# Design review: a minibinder against an Enterobacterales phage protein

Target, a phage protein from Enterobacterales (possibly a single domain of it): MGEIKTKRESRRLSSTLIDTGLELVAKRSEIEGVSKDTAKRHAAAIRGVVHALGGTRSRVIKPGSWVALYARSDSTSTVISNMKFAAVIFEWAGCQQYEDSKFYSDIAIAIRTALAVRG

Starting binder: MSDETDLEIIIAIILPDLKYLFKLYRYFKKSGSEKAEVLKRIIRKQVKIVEELEEEMDEMDEEEEEEEED

Predicted starting complex, target first:
Amino acid sequence: MGEIKTKRESRRLSSTLIDTGLELVAKRSEIEGVSKDTAKRHAAAIRGVVHALGGTRSRVIKPGSWVALYARSDSTSTVISNMKFAAVIFEWAGCQQYEDSKFYSDIAIAIRTALAVRG
Amino acid sequence: MSDETDLEIIIAIILPDLKYLFKLYRYFKKSGSEKAEVLKRIIRKQVKIVEELEEEMDEMDEEEEEEEED
């Protein structure tokens, strides 16, 4: 099949990456049999971290913005929890045979690198 | 000259120092030491340096991606 660039590959990152993350939460929930309540918490985590990033595809795969996310927050426990859930979702997505699986794996690595920096 | 590789090396040097600074921050924060606030300011400055380096790398990547296509 010939590949035509989709509109979801555009650089409208804040809405597109949020939509991608929410879709991945839904797909993981369906495939792995996750409850609706658990999926809602995962979706909230995606919104909580992607919104704060506000960045490009190249920024989200680097640890600096993720470190900044928790380093600047007075409510670090909530931010750390959101980052852990986001890492689970993108790590799962990186193991799937999606076209962007490497990108998702790189996001998970960046998040886990940033979490490791915190300790 | 491989400017992007140089920036990656600098970031790789800073991140372990940040990890140690976070450990010191937690130690002083738990003990109630005023040094925790000094460490918090130092950590924020180091994080800003990492962010600026990553932003410069983003600019380099975008320039490469916008080479001519037809």

All structures and binding effects described here came from computation rather than measurement.

## The middle of helix 2

The first mutant was p.Val50Ala + p.Glu51Ser. In the binder's second helix, Val50 had grazed target Gly64, while Glu51 had rested on target Ala68 and formed a salt bridge with Arg72. For this variant, the predicted strength of binding shrank relative to the starting design, which was retained. No reliable bound structure emerged. Both edits shortened side chains, so the helix may have lost the bulk needed to reach the small glycine and alanine opposite.

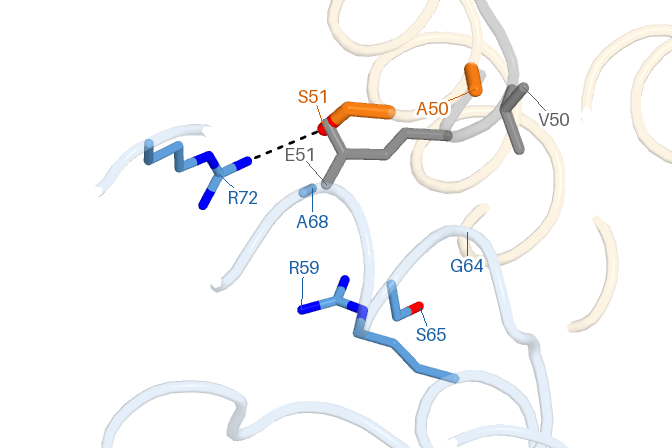
The p.Val50Ala + p.Glu51Ser edits near target Arg59, Gly64, Ala68 and Arg72, with old side chains gray, new ones orange and target residues blue. Only one of the repeated predictions is pictured each time, with dashes for its possible hydrogen bonds; the discussion ignores those that don't recur across predictions.

The mutant p.Glu37Ala + p.Glu55Asp altered two helix 2 glutamates, neither in lasting contact with the target. Once these edits were made, the modelled interaction was strengthened, and this became the best design so far. Ala37 stayed out of contact, but Asp55 formed a salt bridge with target Arg59. The shorter acid may have placed its charge more suitably, although the two edits were not tested apart.

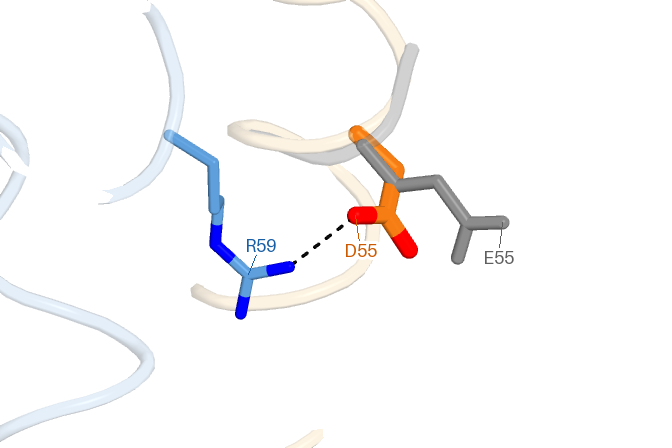
The p.Glu55Asp edit beside target Arg59.

## The face of helix 1 and the acidic stretch of helix 2

Next came p.Phe22Tyr + p.Glu54Asp + p.Asp58Leu + p.Glu62Lys. Phe22, in helix 1, had lain against target Tyr70, Val117 and Arg118. Glu54 had paired with target Arg59, leaned on Lys62 and Pro63, and hydrogen-bonded to the Gly64 backbone. Binder Asp58 had hydrogen-bonded to target Thr56 and Ser58 and touched Arg59, while binder Glu62 had just reached Thr56. Had these edits been adopted, the target was expected to be held more weakly, so they were dropped. The mutant's placement was uncertain, but removing acids near the target's basic Arg59 and Lys62 plausibly cost attraction.

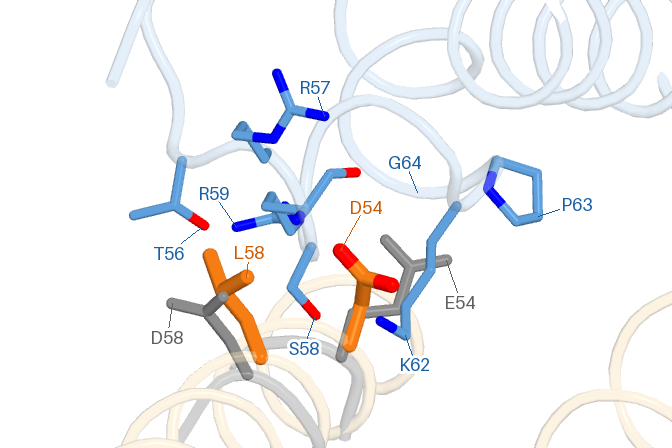
The p.Glu54Asp + p.Asp58Leu edits laid onto the earlier pose, near target Thr56, Ser58, Arg59, Lys62 and Gly64.

In p.Leu15Ile + p.Phe22Tyr + p.Val47Trp + p.Asp61Trp, the same phenylalanine edit had new partners. Leu15 had touched target Val117, Val47 had covered target Val67 and Ala68, and Asp61 had bonded with target Ser58 and Lys62. Predicted binding strength shrank sharply for this variant, which had no dependable docking arrangement and was discarded. Tryptophan may have been too large for a site that fitted valine, though any of the edits could have contributed.

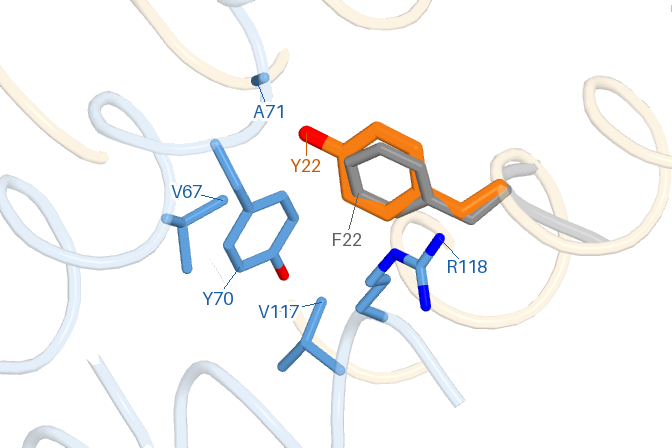
The p.Phe22Tyr edit laid onto the earlier pose, among target Val67, Tyr70, Ala71, Val117 and Arg118.

The mutant p.Leu15Ile + p.Glu62Gln revisited the leucine on target Val117 and the glutamate at the fringe of target Thr56. With these edits made, the computed interaction was severely undermined, and neither was kept. New contacts could not be established. Isoleucine branches closer to the backbone than leucine and suits helices less well, so shape may have mattered beyond hydrophobicity, but an effect of the glutamine was not excluded.

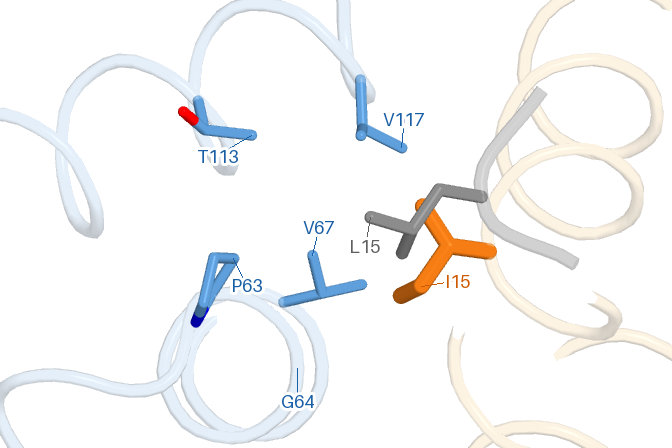
The p.Leu15Ile edit near target Pro63, Gly64, Val67, Thr113 and Val117.

The edits p.Lys19Arg + p.Lys40Glu + p.Glu51Lys + p.Glu62Ile followed. Lys19 had lain on target Val117, and Lys40 had paired with target Asp74. Glu51 by then bridged to target Arg59 while touching Ala68, and binder Glu62 skimmed target Thr56. Had this set been adopted, the target would have been held far more weakly, according to the prediction. The mutant, which could not be placed reliably, was set aside. Its charge reversals at positions 40 and 51 probably turned salt bridges into repulsions.

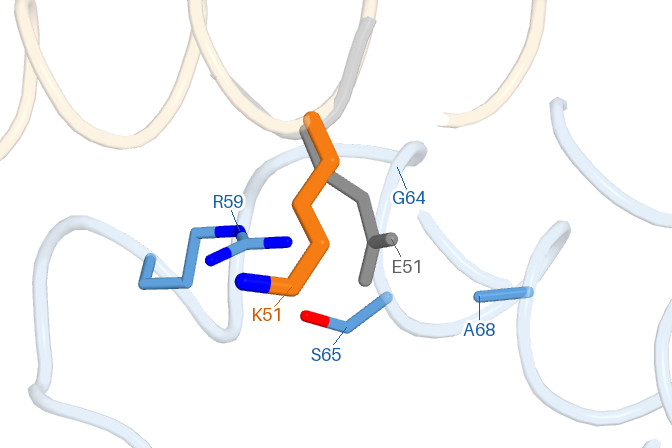
The p.Glu51Lys edit laid onto the earlier pose, near target Arg59, Gly64, Ser65 and Ala68.

## Around target Gly64 and the target's C-terminus

The mutant p.Val50Leu + p.Glu51Leu replaced the valine that brushed target Gly64 and the glutamate that engaged target Arg59 and Ala68. For this variant, predicted binding strength grew, and both leucines were carried forward. Leu50 settled against target Gly64 and Leu51 against Gly64 and Ser65, while binder Val47 lost contact with target Val67. Glycine has no side chain and leaves its helix surface open, and the leucines likely covered that surface well enough to outweigh the lost salt bridge. This fitted the earlier setback with alanine and serine.

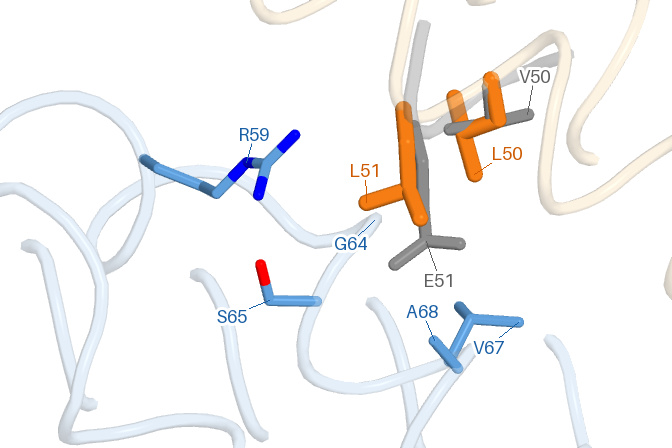
The p.Val50Leu + p.Glu51Leu edits facing target Arg59, Gly64, Ser65, Val67 and Ala68.

Of the residues changed in p.Ser2Pro + p.Lys19His + p.Arg44Asn + p.Glu69Ala, only Lys19 had made a consistent contact, with target Val117. Once the edits were made, the predicted interaction was strengthened, and all were kept. His19 preserved that packing and added hydrogen bonds to the backbone of target Ala116 and Val117. Asn44 lightly touched target Ala71, whose backbone gained a hydrogen bond from binder Lys40, while Pro2 and Ala69 remained uninvolved. The compact histidine ring, able both to pack and to hydrogen-bond, offered the likeliest explanation, though it was not tested alone.

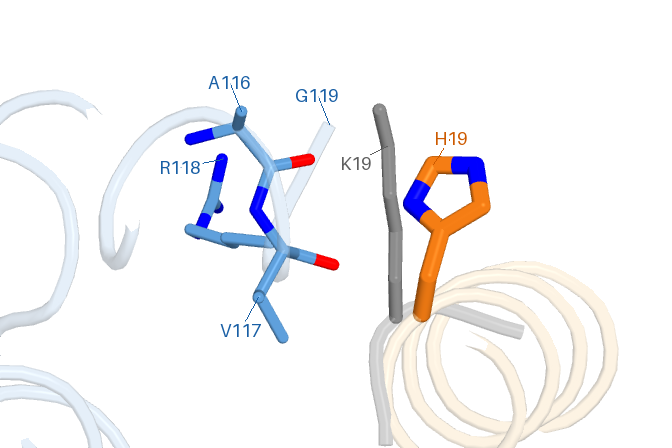
The p.Lys19His edit beside target Ala116, Val117, Arg118 and Gly119, with the old binder laid onto the new pose.

The next mutant was p.Asn44Ile + p.Glu54Pro + p.Glu62Tyr + p.Glu66Asp. Asn44 had grazed target Ala71, and Glu54 had engaged target Lys62 and the Gly64 backbone. Binder Glu62 now rested on target Lys7, and Glu66 had no regular partner. Adopting these edits was predicted to loosen the hold on the target greatly, and they were rejected. The bound arrangement was unresolved. Proline lacks a backbone amide hydrogen and may have distorted helix 2 at the interface, besides removing the glutamate side chain.

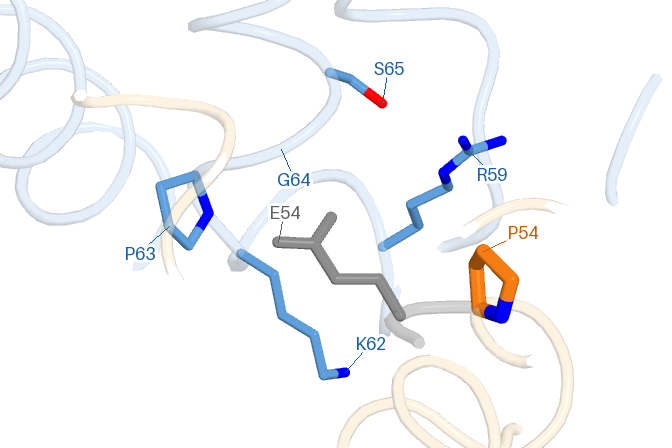
The p.Glu54Pro edit laid onto the earlier pose, near target Arg59, Lys62, Pro63 and Gly64.

In p.Leu51Gln + p.Asp55Glu, the old leucine had lain on target Gly64 and the old aspartate had paired with target Arg59. Computed binding strength persisted at about the same level, so the best design so far stood. Gln51 and Glu55 kept those same contacts. Binder Val47 regained target Val67, while Met57 and Asp58 lost their packing on target Lys62 and Ser58, respectively. Position 51 therefore seemed to need reach more than strict hydrophobicity, and either acid could serve at position 55 in this setting.

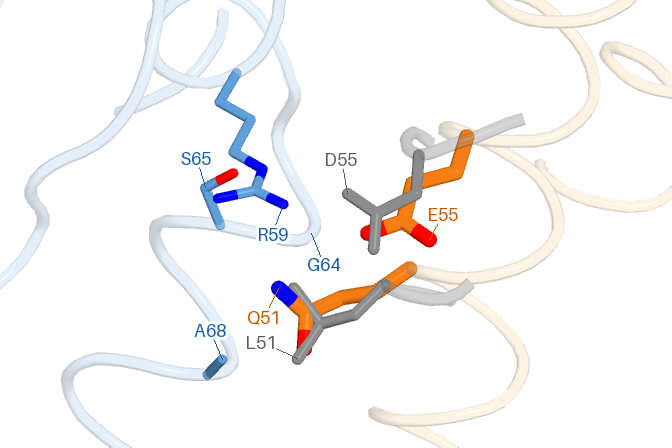
The p.Leu51Gln + p.Asp55Glu edits beside target Arg59, Gly64, Ser65 and Ala68.

## The outer surface and the contact face of both helices

The mutant p.Ile13Arg + p.Tyr20Arg + p.Ser31Arg + p.Glu63Arg changed residues with no sustained target contact. Once the arginines were in place, the modelled interaction was strengthened, making this the best design so far. None engaged the target steadily, and binder Met57 lost its contact with target Lys62, so the contacts did not explain the gain. The arginines might have helped by offsetting the binder's large negative charge.

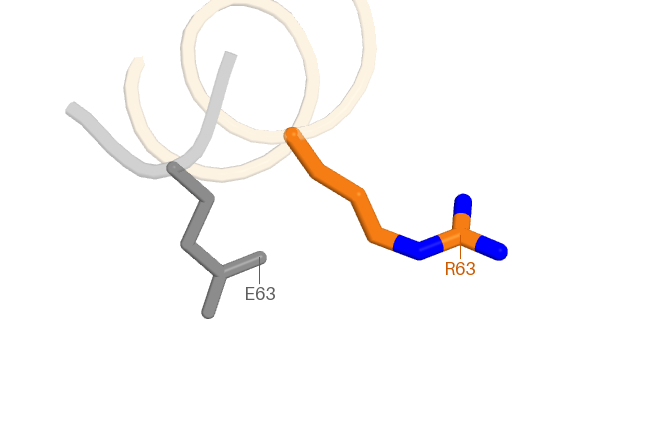
The p.Glu63Arg edit, with no target residue near enough to be drawn.

Then came p.Lys29Thr + p.Lys40Ala + p.Leu51Phe + p.Glu54Gln. Lys29 had just reached target Asp74, and Lys40 had bonded with both Asp74 and the target's Ala71 backbone. Leu51 had covered target Gly64, and Glu54 had engaged that residue's backbone and target Lys62. Had these edits been adopted, the target was expected to be held much more weakly. They were dropped, with no trustworthy complex to inspect. Losing charged contacts at separate places along helix 2 may have been responsible, as may crowding by the phenylalanine.

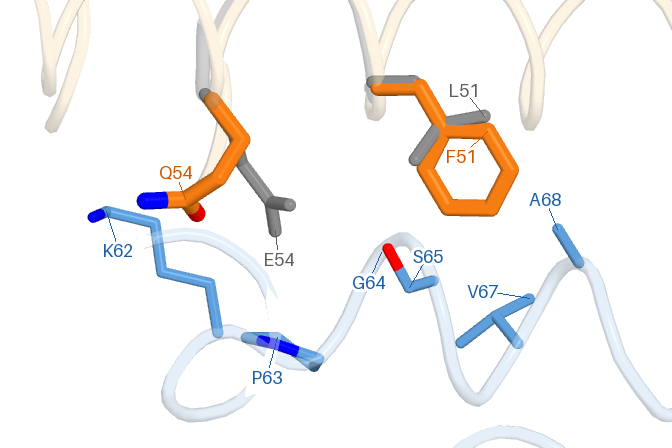
The p.Leu51Phe + p.Glu54Gln edits laid onto the earlier pose, near target Lys62, Gly64, Ser65 and Ala68.

In p.Leu15Ser + p.Phe22Gln + p.Val47Ala + p.Glu54Arg, the old phenylalanine had nestled among target Val67, Tyr70, Ala71, Val117 and Arg118. Leu15 had touched target Val117, Val47 had touched target Ala68, and Glu54 had met target Lys62 and Gly64. For this variant, predicted binding strength shrank steeply, and it was not retained. Its position on the target was undefined. Stripping nonpolar surface from both helices probably hurt, and arginine would have put a positive charge beside target Lys62.

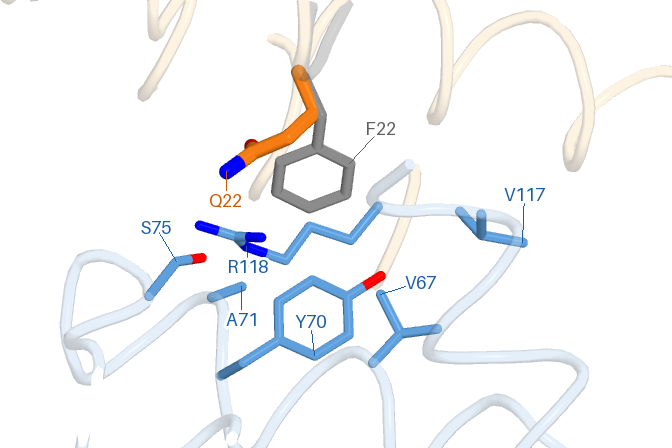
The p.Phe22Gln edit laid onto the earlier pose, among target Val67, Tyr70, Ala71, Val117 and Arg118.

The mutant p.Leu15Lys + p.Arg26Lys + p.Lys40His + p.Glu54Ser again changed the partners of target Val117, Asp74 and Gly64. It also replaced Arg26, which had lain along target Arg118 and hydrogen-bonded to its backbone despite their like charges. With these edits made, the predicted interaction was heavily undermined, and the set was abandoned. No clear binding mode appeared. A charge at position 15 likely suited the target's valine poorly, and the shorter residues elsewhere may have missed their backbone partners.

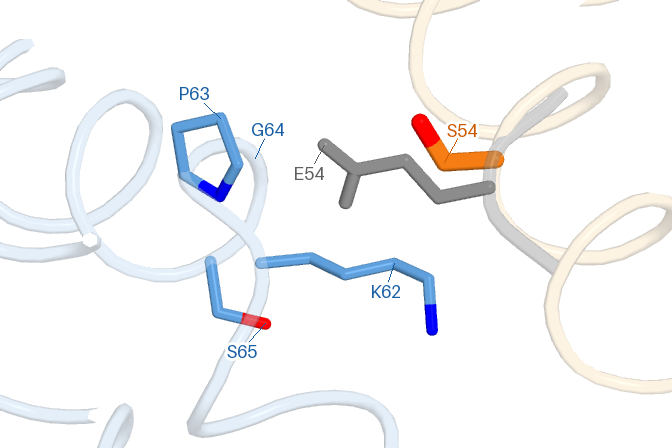
The p.Glu54Ser edit laid onto the earlier pose, near target Lys62, Pro63, Gly64 and Ser65.

## Around target Pro63 and Val117

The edits p.Pro16Ala + p.Met60Ala + p.Glu67Ala replaced a proline in helix 1 and two residues in helix 2, none in regular contact with the target. With these adopted, the target was predicted to be held more tightly, and they were carried forward. The alanines made no lasting contacts themselves, but binder Leu15 now reached target Pro63, and Met57 returned to target Lys62. Removing the proline may have regularized helix 1 beside Leu15, although the other alanines could have shared in the effect.

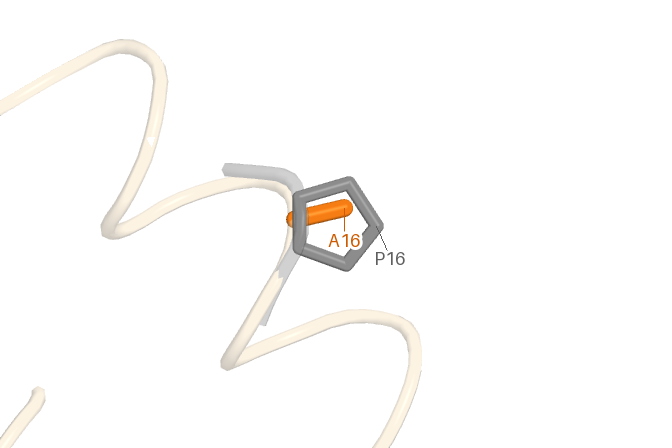
The p.Pro16Ala edit, with no target residue close enough to appear.

In p.Leu18Trp + p.His19Tyr + p.Lys40Asn + p.Glu54Tyr, the old leucine had skimmed target Val67 and Val117. His19 had hydrogen-bonded to the target backbone at Ala116 and Val117, Lys40 at Ala71, and Glu54 at Gly64. Computed binding strength shrank greatly for this variant, leaving the best design so far unchanged. The complex could not be modelled with confidence. Larger aromatic rings may have crowded the interface while the backbone lost its hydrogen-bond partners.

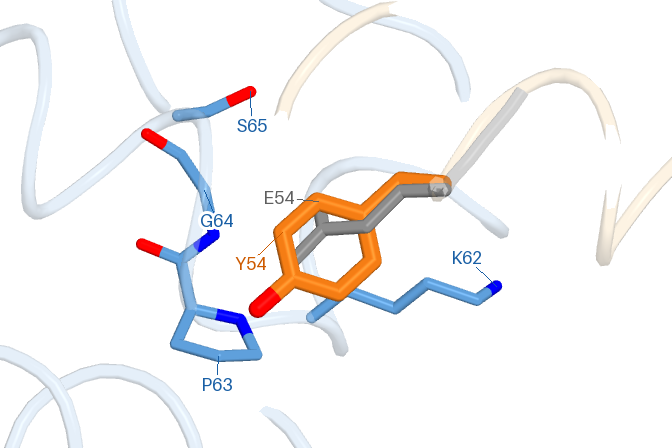
The p.Glu54Tyr edit laid onto the earlier pose, near target Lys62, Pro63, Gly64 and Ser65.

The mutant p.Leu15Thr + p.Arg26Lys + p.Lys40Arg + p.Glu54Ala changed the leucine lying on target Pro63 and Val117, along with the residues bonded to the target backbone at Arg118, Ala71 and Gly64. Once these edits were made, the modelled interaction was badly undermined, and they were not kept. No dependable contacts could be read. Threonine offered less nonpolar surface and alanine no side-chain hydrogen bond, which may explain the loss. The charge-preserving swaps could not be judged separately.

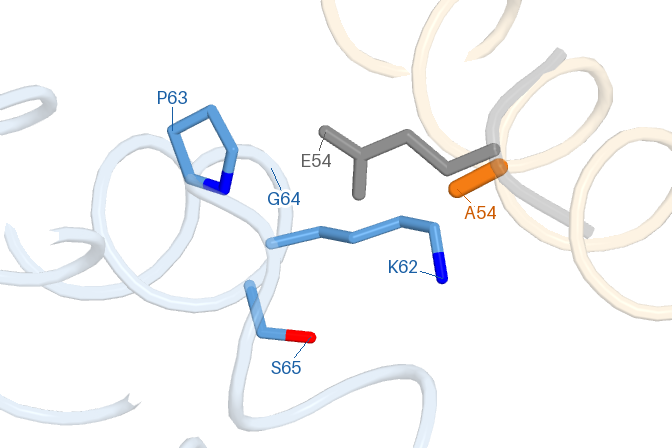
The p.Glu54Ala edit laid onto the earlier pose, near target Lys62, Pro63, Gly64 and Ser65.

## The whole interface

The best design overall was the one completed by p.Pro16Ala + p.Met60Ala + p.Glu67Ala. It had a confidently modelled interface and was predicted to bind far better than the starting design.

Final binder: MPDETDLEIIIARILADLHRLFKLYRYFKKRGSEKAAVLKRIINKQVKILLELEDEMDEADEREEEAEAD

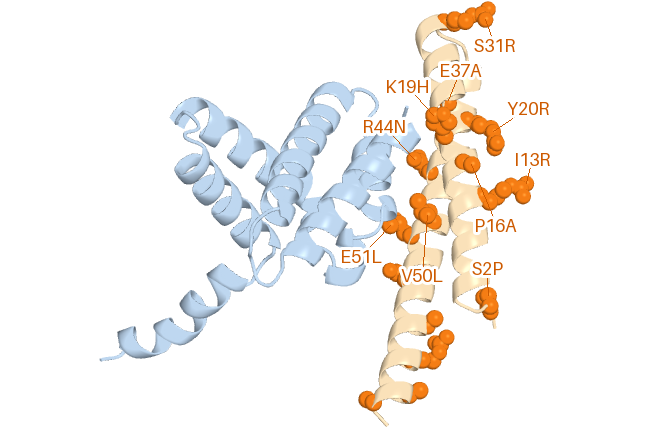
The final complex, with the target pale blue, the binder pale orange and side chains that differ from the start as orange spheres.

On helix 1, the predictions favored nonpolar packing, with Leu15 against target Pro63 and Val117, and Phe22 among target Val67, Tyr70, Ala71, Val117 and Arg118. Alongside these, His19 and Arg26 supplied hydrogen bonds to the target's C-terminal backbone.

On helix 2, they favored Lys40 reaching the backbone of target Ala71, a compact Val47 on target Ala68, and medium-sized side chains such as leucine at positions 50 and 51 over target Gly64. Farther along, acids suited the target's basic patch. Glu54 met target Lys62 and the Gly64 backbone, Asp55 paired with target Arg59, and Asp58 bonded with target Ser58 and Lys62, where binder Met57 added packing.

The predictions disfavored every mutant that replaced binder Leu15, Phe22, Lys40, Glu54 or the more peripheral Glu62, although none of these was changed alone. With the same caution, they argued against proline within the helices, large aromatics added to the contact face, small residues at positions 50 and 51, and charge reversals opposite target Arg59, Lys62 or Asp74. Away from the contacts, they favored sets of helix-friendly alanines and arginines.